# Mutating a minibinder against a PTS EIIA type-2 domain-containing protein

## Sequences and binding site

Target, a PTS EIIA type-2 domain-containing protein from Gemmatimonadota (possibly one domain of it): MRLREFFSEDAISLDLQSTTKDAVLKELVGLLKLDEKAQAMLFKMLKRRETLGSTGIGNRIAIPHCRSLVVSRLRCGFGRSLKGIDFKAIDDQPVNYFFLIVAPPLEVSNQYLPVLGKIAQFAKESDVSARLAKLPTPPEFLALLEEKNI

Starting minibinder, 71 residues: GNAEIIILFLFALLERFLTEEEMEELEEKLSKKYSQKEMDRKERKFVEKNKDLNIEEMVKAFIEFLKKLAQ

A model of the two together, with the target as the first chain:
């Protein structure tokens, strides 16, 4: 199982437009291209998860995540904000790089913990922040995931 | 460093010990009671206090910690 397999090109944005925490959560959900009702439900779930403790884990990275019945398979998205967003990260720094994980219930899929672990592993590599900053296109994000062989 | 990653995993692991309904009730109660910043602080203290536990022991302790906060 390779992390690259959980991302599609059209769920990658290298120029997020949002300037606030709530707005970026909505924009990230929009990358999954679900219907309006599903998007509203996911936003609510992600926002509630954030109130229990920031998923902005430092080094300009956040990993907003939830489980929801609105997806039938685990879905990932990636977003970059060039300016950075006040996401209330634990290190009090702006967040530039967002990894979205939406998993179906445990009864449907057991991939949630493995995918979360792979993203955390990728995010901790010393050169990743610099590499993400310079990405020119979504295919090169996918190539970076493959290069790291995670 | 490591505390923030551990906390992500603790929340993701709740499903092994709680039903979806139990998790939703717990999350709702906590989010009404504490700000995100308060929760960040409490969770970091929890990890520091319990750093010698293995992950399975720590998740069980984390569940009791969350339930106590939600009371």
């Amino acid at each position: 199982m390779r992390l690259r397999e959980f991302f599609s090109e059209d769920a990658i944005s290298l120029d997020l437009q949002s300037t606030t925490k709530d707005a970026v959560l909505k924009e990230l959900v929009g990358l999954l291209k679900l219907d309006e009702k599903a998007q509203a439900m996911l936003f609510k779930m992600l926002k509630r998860r954030e109130t229990l403790g920031s998923t902005g884990i430092g080094n300009r990275i956040a990993i907003p995540h939830c489980r929801s019945l609105v997806v039938s398979r685990l879905r990932c998205g990636f977003g970059r904000s060039l300016k950075g967003i006040d996401f209330k990260a634990i290190d009090d720094q702006p967040v530039n790089y967002f990894f979205l994980i939406v998993a179906p219930p445990l009864e449907v899929s057991n991939q949630y913990l493995p995918v979360l672990g792979k993203i955390a592993q990728f995010a901790k590599e010393s050169d990743v922040s610099a590499r993400l900053a310079k990405l020119p296109t979504p295919p090169e994000f996918l190539a970076l995931l493959e290069e790291k062989n995670i | 460093g490591n505390a923030e990653i551990i906390i992500l995993f603790l929340f993701a692991l709740l499903e092994r010990f709680l039903t979806e309904e139990e998790m939703e009730e717990l999350e709702e109660k906590l989010s009404k009671k504490y700000s995100q910043k308060e929760m960040d602080r409490k969770e970091r203290k929890f990890v520091e206090k319990n750093k010698d536990l293995n992950i399975e022991e720590m998740v069980k302790a984390f569940i009791e910690f969350l339930k106590k906060l939600a009371q």

Binder helix 1 lay against a largely nonpolar target surface that included Ile57, Tyr112, Leu113, Leu116 and Ala120, with Arg67 and Lys124 at its margins. Helix 2 faced target Arg48 and Leu52, while helix 3 met target Lys21 and the loops bearing Ser54 and Lys88.

All structures, and all gains or losses in binding, were computed rather than measured. Each mutant was built on and compared with the incumbent, the best design up to that point.

## E27W

Binder Glu27, in helix 2, formed a salt bridge with target Arg48 and rested against Leu52. With E27W, the predicted complex stayed about as strong as before, and the mutation was not kept. Trp27 lay against target Arg48 and Leu52 and hydrogen-bonded to Thr51 and the Arg48 backbone, probably offsetting the lost charge pair.

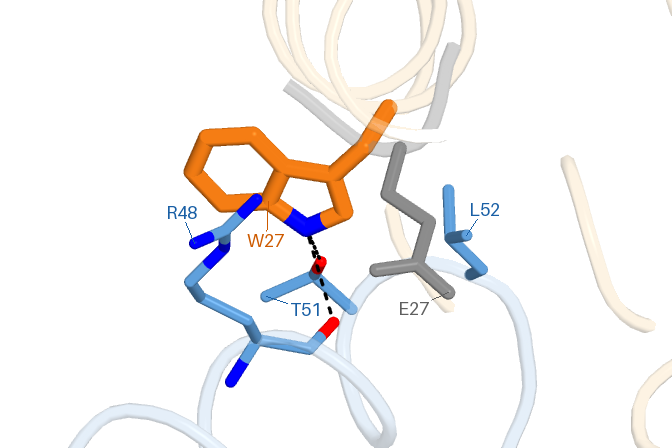
E27W, with the old side chain in gray, the new one in orange, and target Arg48, Thr51 and Leu52 in blue. Here and below, any dashes link polar atoms that lie close in one sampled model; the text follows the consensus of the predictions, so the two can differ.

## F9V

Binder Phe9, in helix 1, covered target Leu116 and Gly117. The sequence containing F9V was predicted to bind more loosely. Val9 only grazed target Leu113 and Leu116, suggesting that it was too short to fill the space beside the glycine.

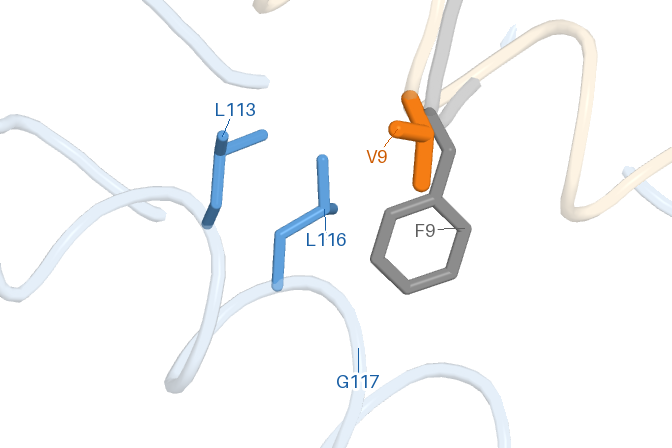
F9V beside target Leu113, Leu116 and Gly117.

## L8Y and E20Q

Binder Leu8, in helix 1, sat among target Thr55, Ile57 and Leu116, while Glu20 in helix 2 brushed target Pro105. With L8Y and E20Q installed, the mutant was predicted to be a far inferior binder. It could not be placed reliably. Tyrosine may have crowded the leucine's site, although the mutations were not separated.

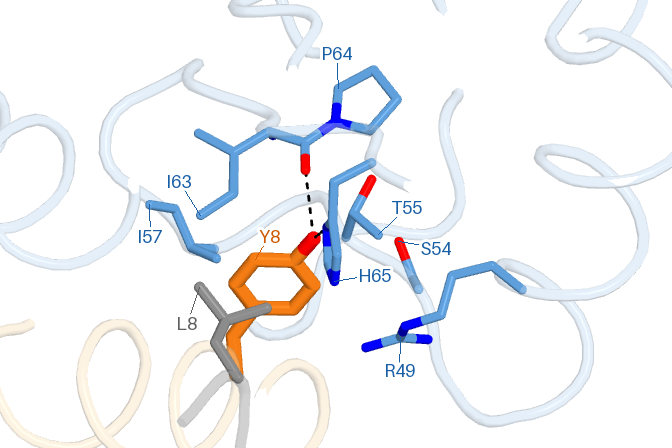
L8Y among target Arg49, Thr55, Ile57, Ile63 and His65.

## L8H and E15V

This mutant replaced binder Leu8 along with Glu15, a helix 1 residue that touched target Leu106 and formed a salt bridge with Arg67. Computationally, it bound very unfavorably compared with the incumbent. Its position was uncertain, but either burying a polar ring or removing the charge pair could have been costly.

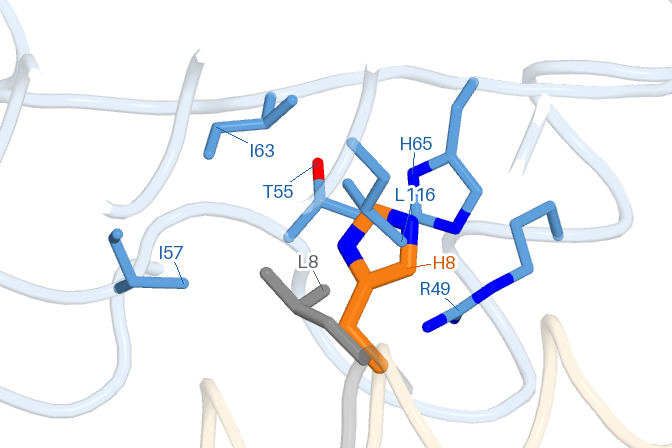
L8H laid onto the earlier design's pose, with target Thr55, Ile57 and Leu116.

## A12L and S35Y

Binder Ala12, in helix 1, met target Tyr112, and binder loop residue Ser35 lightly touched target Thr51. Carrying A12L and S35Y, the binder was expected to bind far worse than the incumbent. No dependable arrangement emerged. Both mutations added bulk, and leucine perhaps lacked room where alanine had fitted.

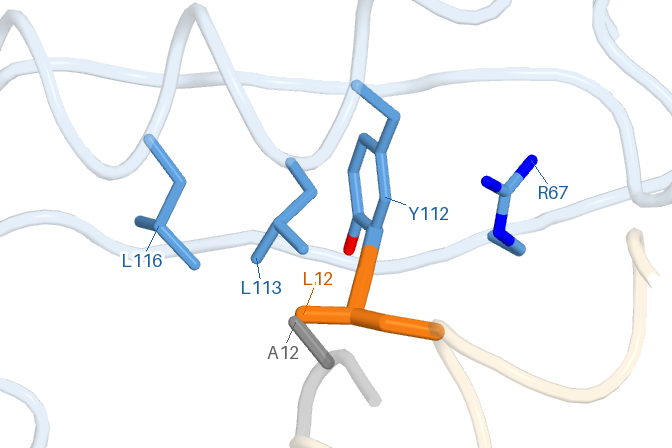
A12L near target Arg67, Tyr112, Leu113 and Leu116.

## E15M and Q36L

Binder Glu15 paired with target Arg67. Gln36, in binder helix 3, hydrogen-bonded to target Lys21 and the Lys88 backbone and lay against Thr51, Gly53 and Ser54. The predicted effect of E15M and Q36L on binding was strongly detrimental. Met15 still touched target Arg67, and Leu36 met target Thr51, Gly53 and Lys88, but neither kept its polar bonds. Binder Asp40 also lost its hydrogen bond to target Ser54. These losses apparently outweighed a new salt bridge from binder Glu24 to target Arg48.

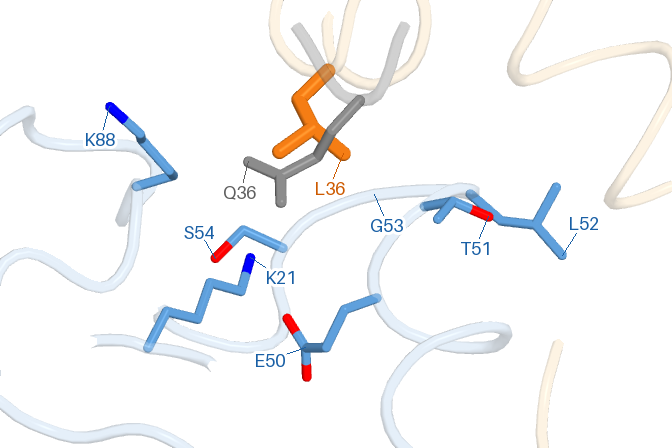
Q36L with target Lys21, Thr51, Gly53 and Lys88.

## E15R

This mutation reversed the charge of binder Glu15, the partner of target Arg67. Owing to E15R, the modelled complex weakened greatly. The binder had no well-defined placement, but turning attraction to the target arginine into repulsion was a likely cause.

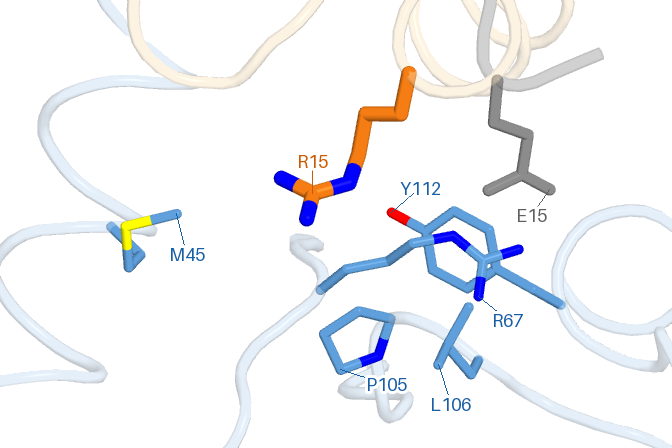
E15R near target Arg67, Leu106 and Tyr112.

## L8N and Q36S

Binder Leu8, seated against target Ile57 and Leu116, became polar, while binder Gln36, which reached target Lys21 and Lys88, was shortened. The sequence containing L8N and Q36S was computed to bind far more loosely. Without a trustworthy structure, lost nonpolar packing and lost hydrogen bonds both remained possible explanations.

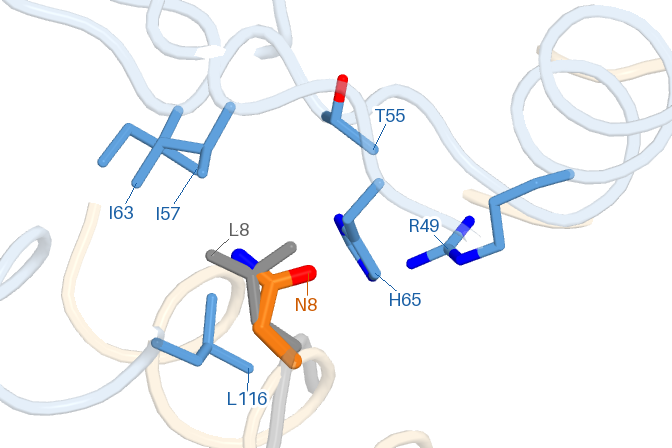
L8N laid onto the earlier design's pose, with target Thr55, Ile57 and Leu116.

## E27D and L30E

Binder Glu27 and Leu30, in helix 2, both touched target Leu52, and Glu27 also paired with target Arg48. With E27D and L30E installed, the design was a much poorer binder in the prediction. Its binding geometry was unresolved. A carboxylate against the nonpolar target leucine may have been unfavorable, though shortening residue 27 could have contributed.

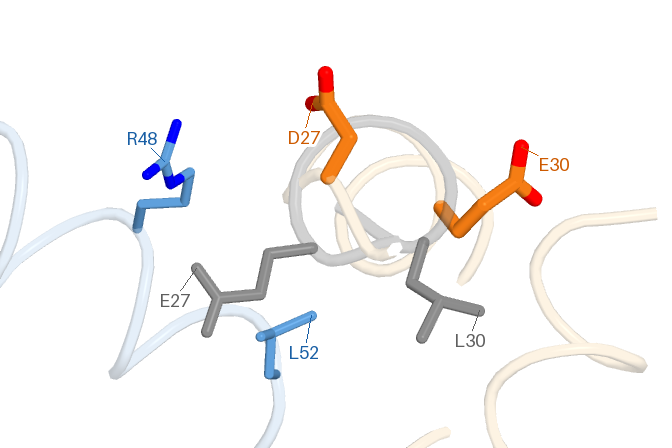
E27D and L30E laid onto the earlier design's pose, with target Arg48 and Leu52.

## E24D and D40S

Binder Glu24, in helix 2, scarcely reached target Arg48. Asp40, in binder helix 3, touched target Gly53 and hydrogen-bonded to the Ser54 backbone. Computationally, the mutant carrying E24D and D40S bound favorably compared with the starting design and replaced it as the incumbent.

Binder Asp24 and Glu20 now formed salt bridges with target Arg48 in place of binder Glu27, while Ser40 preserved the backbone hydrogen bond. The rearranged charge pairs or the smaller, neutral residue against the target loop could have supplied the gain.

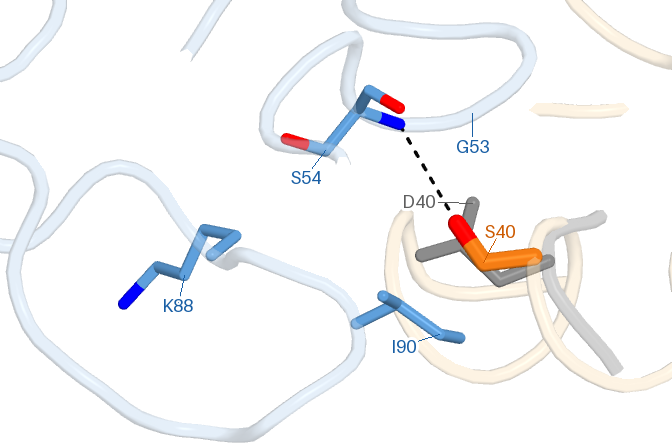
D40S beside target Gly53, Ser54, Lys88 and Ile90.

## L8N

Binder Leu8, still against target Thr55, Ile57 and Leu116, was mutated alone. Carrying L8N, the binder was predicted to bind far worse than the new incumbent. No reliable docking was obtained. Because asparagine is close to leucine in size, the result suggested that nonpolar character mattered here.

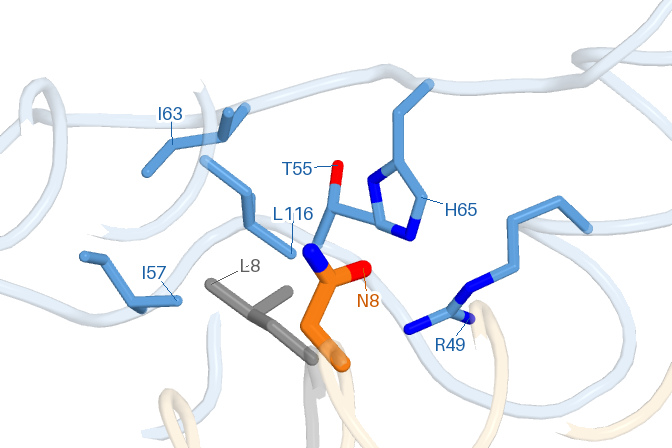
L8N laid onto the earlier design's pose, among target Ile57, Ile63, His65 and Leu116.

## N2W

Binder Asn2, at the start of helix 1, hydrogen-bonded to target Lys124. The computed effect of N2W on binding was favorable, and the mutation was carried forward. Trp2 made no persistent target contact, so direct interactions did not explain the gain. Elsewhere, binder Ile5, Leu8 and Ser40 gained contacts with target Lys124, His65 and Ile90, respectively, perhaps reflecting a small shift in seating.

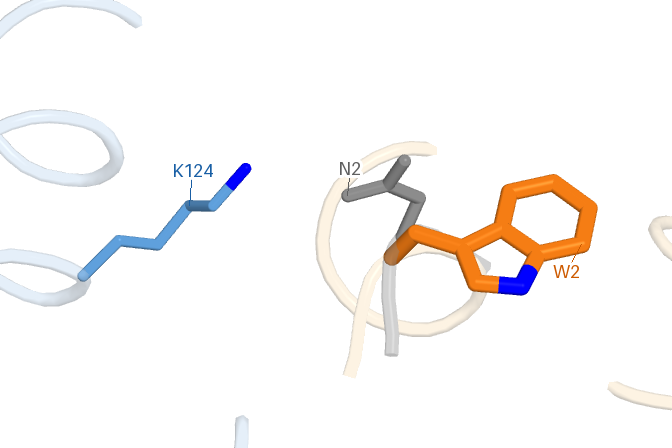
N2W and target Lys124.

## L8N and K67R

Binder Leu8 now nestled among target Thr55, Ile57, Ile63, His65 and Leu116, whereas Lys67 in binder helix 4 had no lasting target contact. Owing to L8N and K67R, the predicted complex weakened sharply. Asn8 hydrogen-bonded to target Arg49 and touched Ile63 and His65, but lost Thr55, Ile57 and Leu116. Binder Arg67 stayed out of contact, so lost packing at position 8 was the likelier cause, consistent with L8N alone.

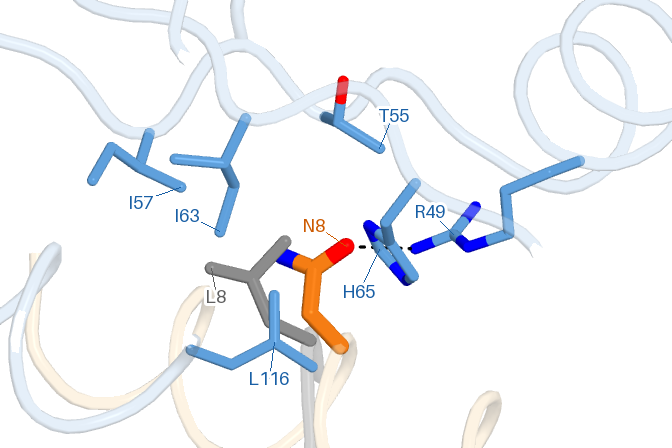
L8N with target Arg49, Ile57, Ile63 and His65.

## F9Q

In this incumbent, binder Phe9 spanned target Leu113, Leu116 and Gly117. The sequence containing F9Q was predicted to bind much more loosely. Gln9 retained only target Leu113, and binder Ser40 and Arg44 lost contact with target Ile90. A flexible amide was probably a poor substitute for a broad ring on this nonpolar patch.

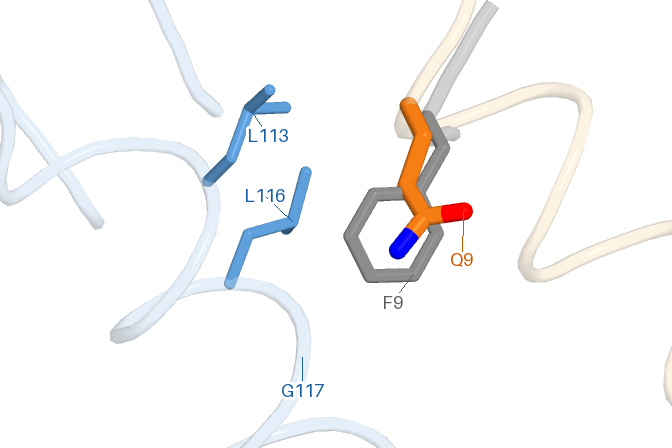
F9Q against target Leu113, Leu116 and Gly117.

## L8N and R16D

Binder Leu8 filled the site between target Ile57 and Leu116, and Arg16 in binder helix 1 stood near the like charge of target Arg67. With L8N and R16D installed, the mutant was modelled as a roughly equivalent binder, and the incumbent remained.

Asn8 hydrogen-bonded to target Arg49 and His65 and touched Ile63. Asp16 formed a salt bridge with target Arg67 and met Leu106. Given the earlier cost of L8N, replacing repulsion with attraction at position 16 plausibly compensated, although R16D was not tested alone.

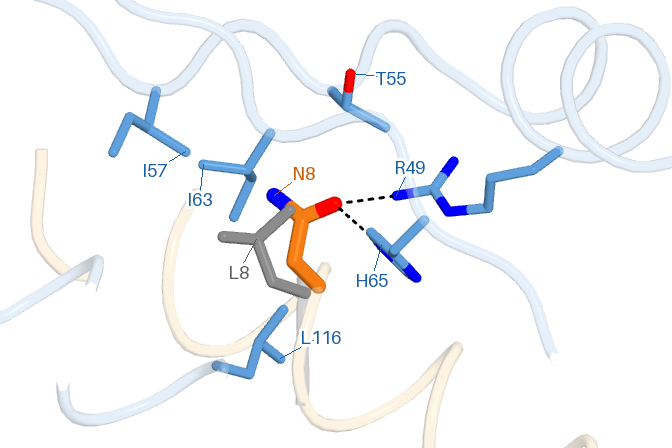
L8N near target Arg49, Ile63 and His65.

## R16Q and E20N

Binder Arg16 still faced target Arg67, while binder Glu20 held target Arg48 through a salt bridge and a backbone hydrogen bond. Computationally, the mutant carrying R16Q and E20N bound more favorably and became the incumbent. Gln16 rested on target Leu106. Asn20 kept the backbone bond and exchanged the salt bridge for a side-chain hydrogen bond to target Arg48. Relief of repulsion at position 16 would fit the preceding mutant too, but neither mutation was isolated.

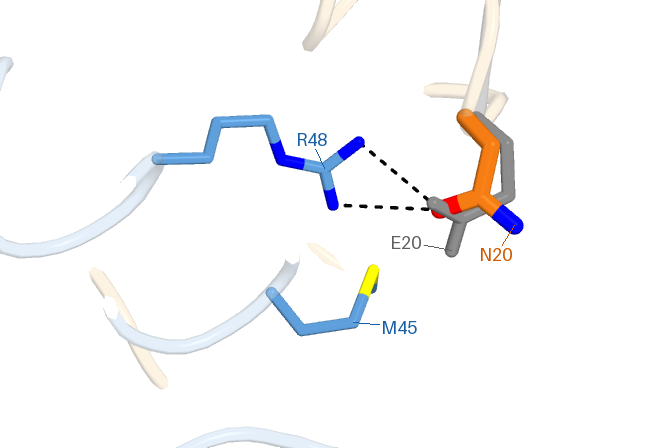
E20N beside target Met45 and Arg48.

## F11L and R44V

Binder Phe11, in helix 1, lay against target Arg49 and Leu52, and Arg44 in helix 3 touched target Ile90. Carrying F11L and R44V, the binder was expected to bind far worse than the incumbent. Leu11 kept the same partners, but Val44 hardly reached its own. Backbone hydrogen bonds from binder Gly1 to target Ile57 and from binder Asn20 to target Arg48 disappeared. The smaller side chains may together have loosened the wider fit.

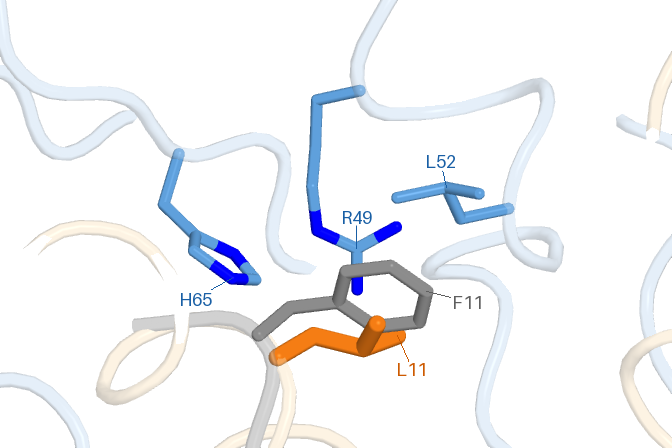
F11L with target Arg49, Leu52 and His65.

## F9Q on the incumbent carrying R16Q and E20N

Binder Phe9 again covered target Leu113, Leu116 and Gly117. The predicted effect of F9Q on binding was severely detrimental. Gln9 touched target Leu113 and hydrogen-bonded to its backbone, which apparently could not repay the loss of the ring's packing on target Leu116 and Gly117.

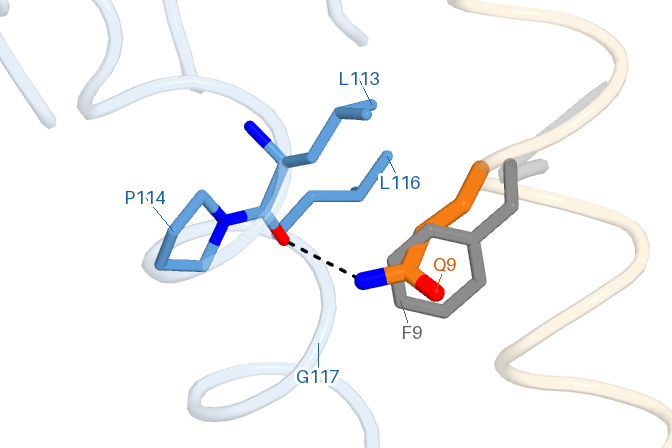
F9Q beside target Leu113, Pro114, Leu116 and Gly117.

## E27A

Binder Glu27 now touched target Arg48 and Thr51 without forming a salt bridge. With E27A, the modelled complex stayed about as strong, and the incumbent was retained. Ala27 contacted target Arg48 and Leu52. Together with E27W, this suggested that the position depended little on size or negative charge.

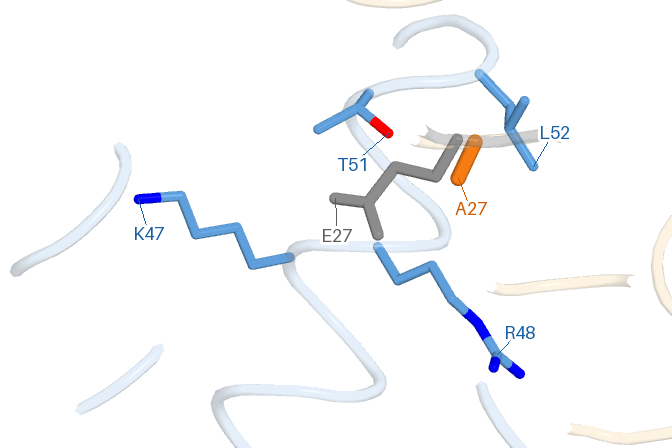
E27A near target Lys47, Arg48, Thr51 and Leu52.

## Final design

The best design carried N2W, R16Q, E20N, E24D and D40S. It was predicted to bind far better than the starting design, and its interface was modelled with confidence.

Final sequence: GWAEIIILFLFALLEQFLTNEEMDELEEKLSKKYSQKEMSRKERKFVEKNKDLNIEEMVKAFIEFLKKLAQ

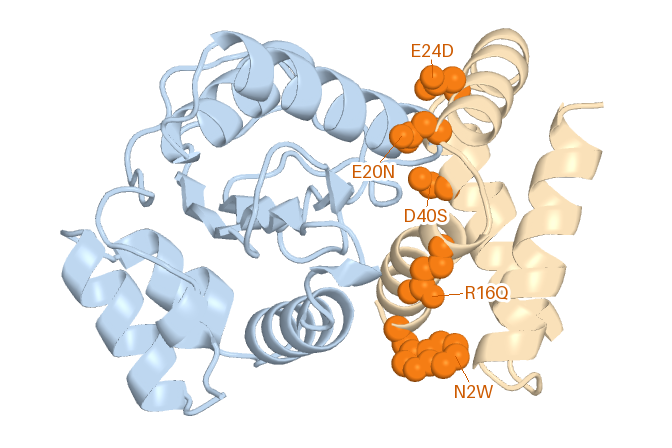
The whole final complex, with the target in pale blue, the binder in pale orange, and side chains that differ from the start as orange spheres.

## What the predictions favored

The predictions favored a nonpolar face on binder helix 1, with leucine at position 8 between target Ile57, Ile63 and Leu116, and phenylalanine at position 9 over target Leu113, Leu116 and Gly117. Polar replacements appeared costly even when they formed hydrogen bonds, and valine seemed too small at position 9. Paired mutations gave less direct support for keeping binder Phe11 and Arg44, a small Ala12, a nonpolar Leu30 against target Leu52, and a hydrogen-bonding Gln36 near target Lys21.

Around this core, the predictions favored a suitable partner for each nearby polar group, with binder Asn20 and Asp24 at target Arg48 and binder Ser40 at the target Ser54 backbone, although each arrived with another mutation. Binder position 27 was tolerant, and Trp2 helped for no evident structural reason. Near target Arg67, the predictions favored a neutral or acidic residue at binder position 16 and glutamate at 15, though the latter was not among the final contacts. Positive charge at either position was best avoided.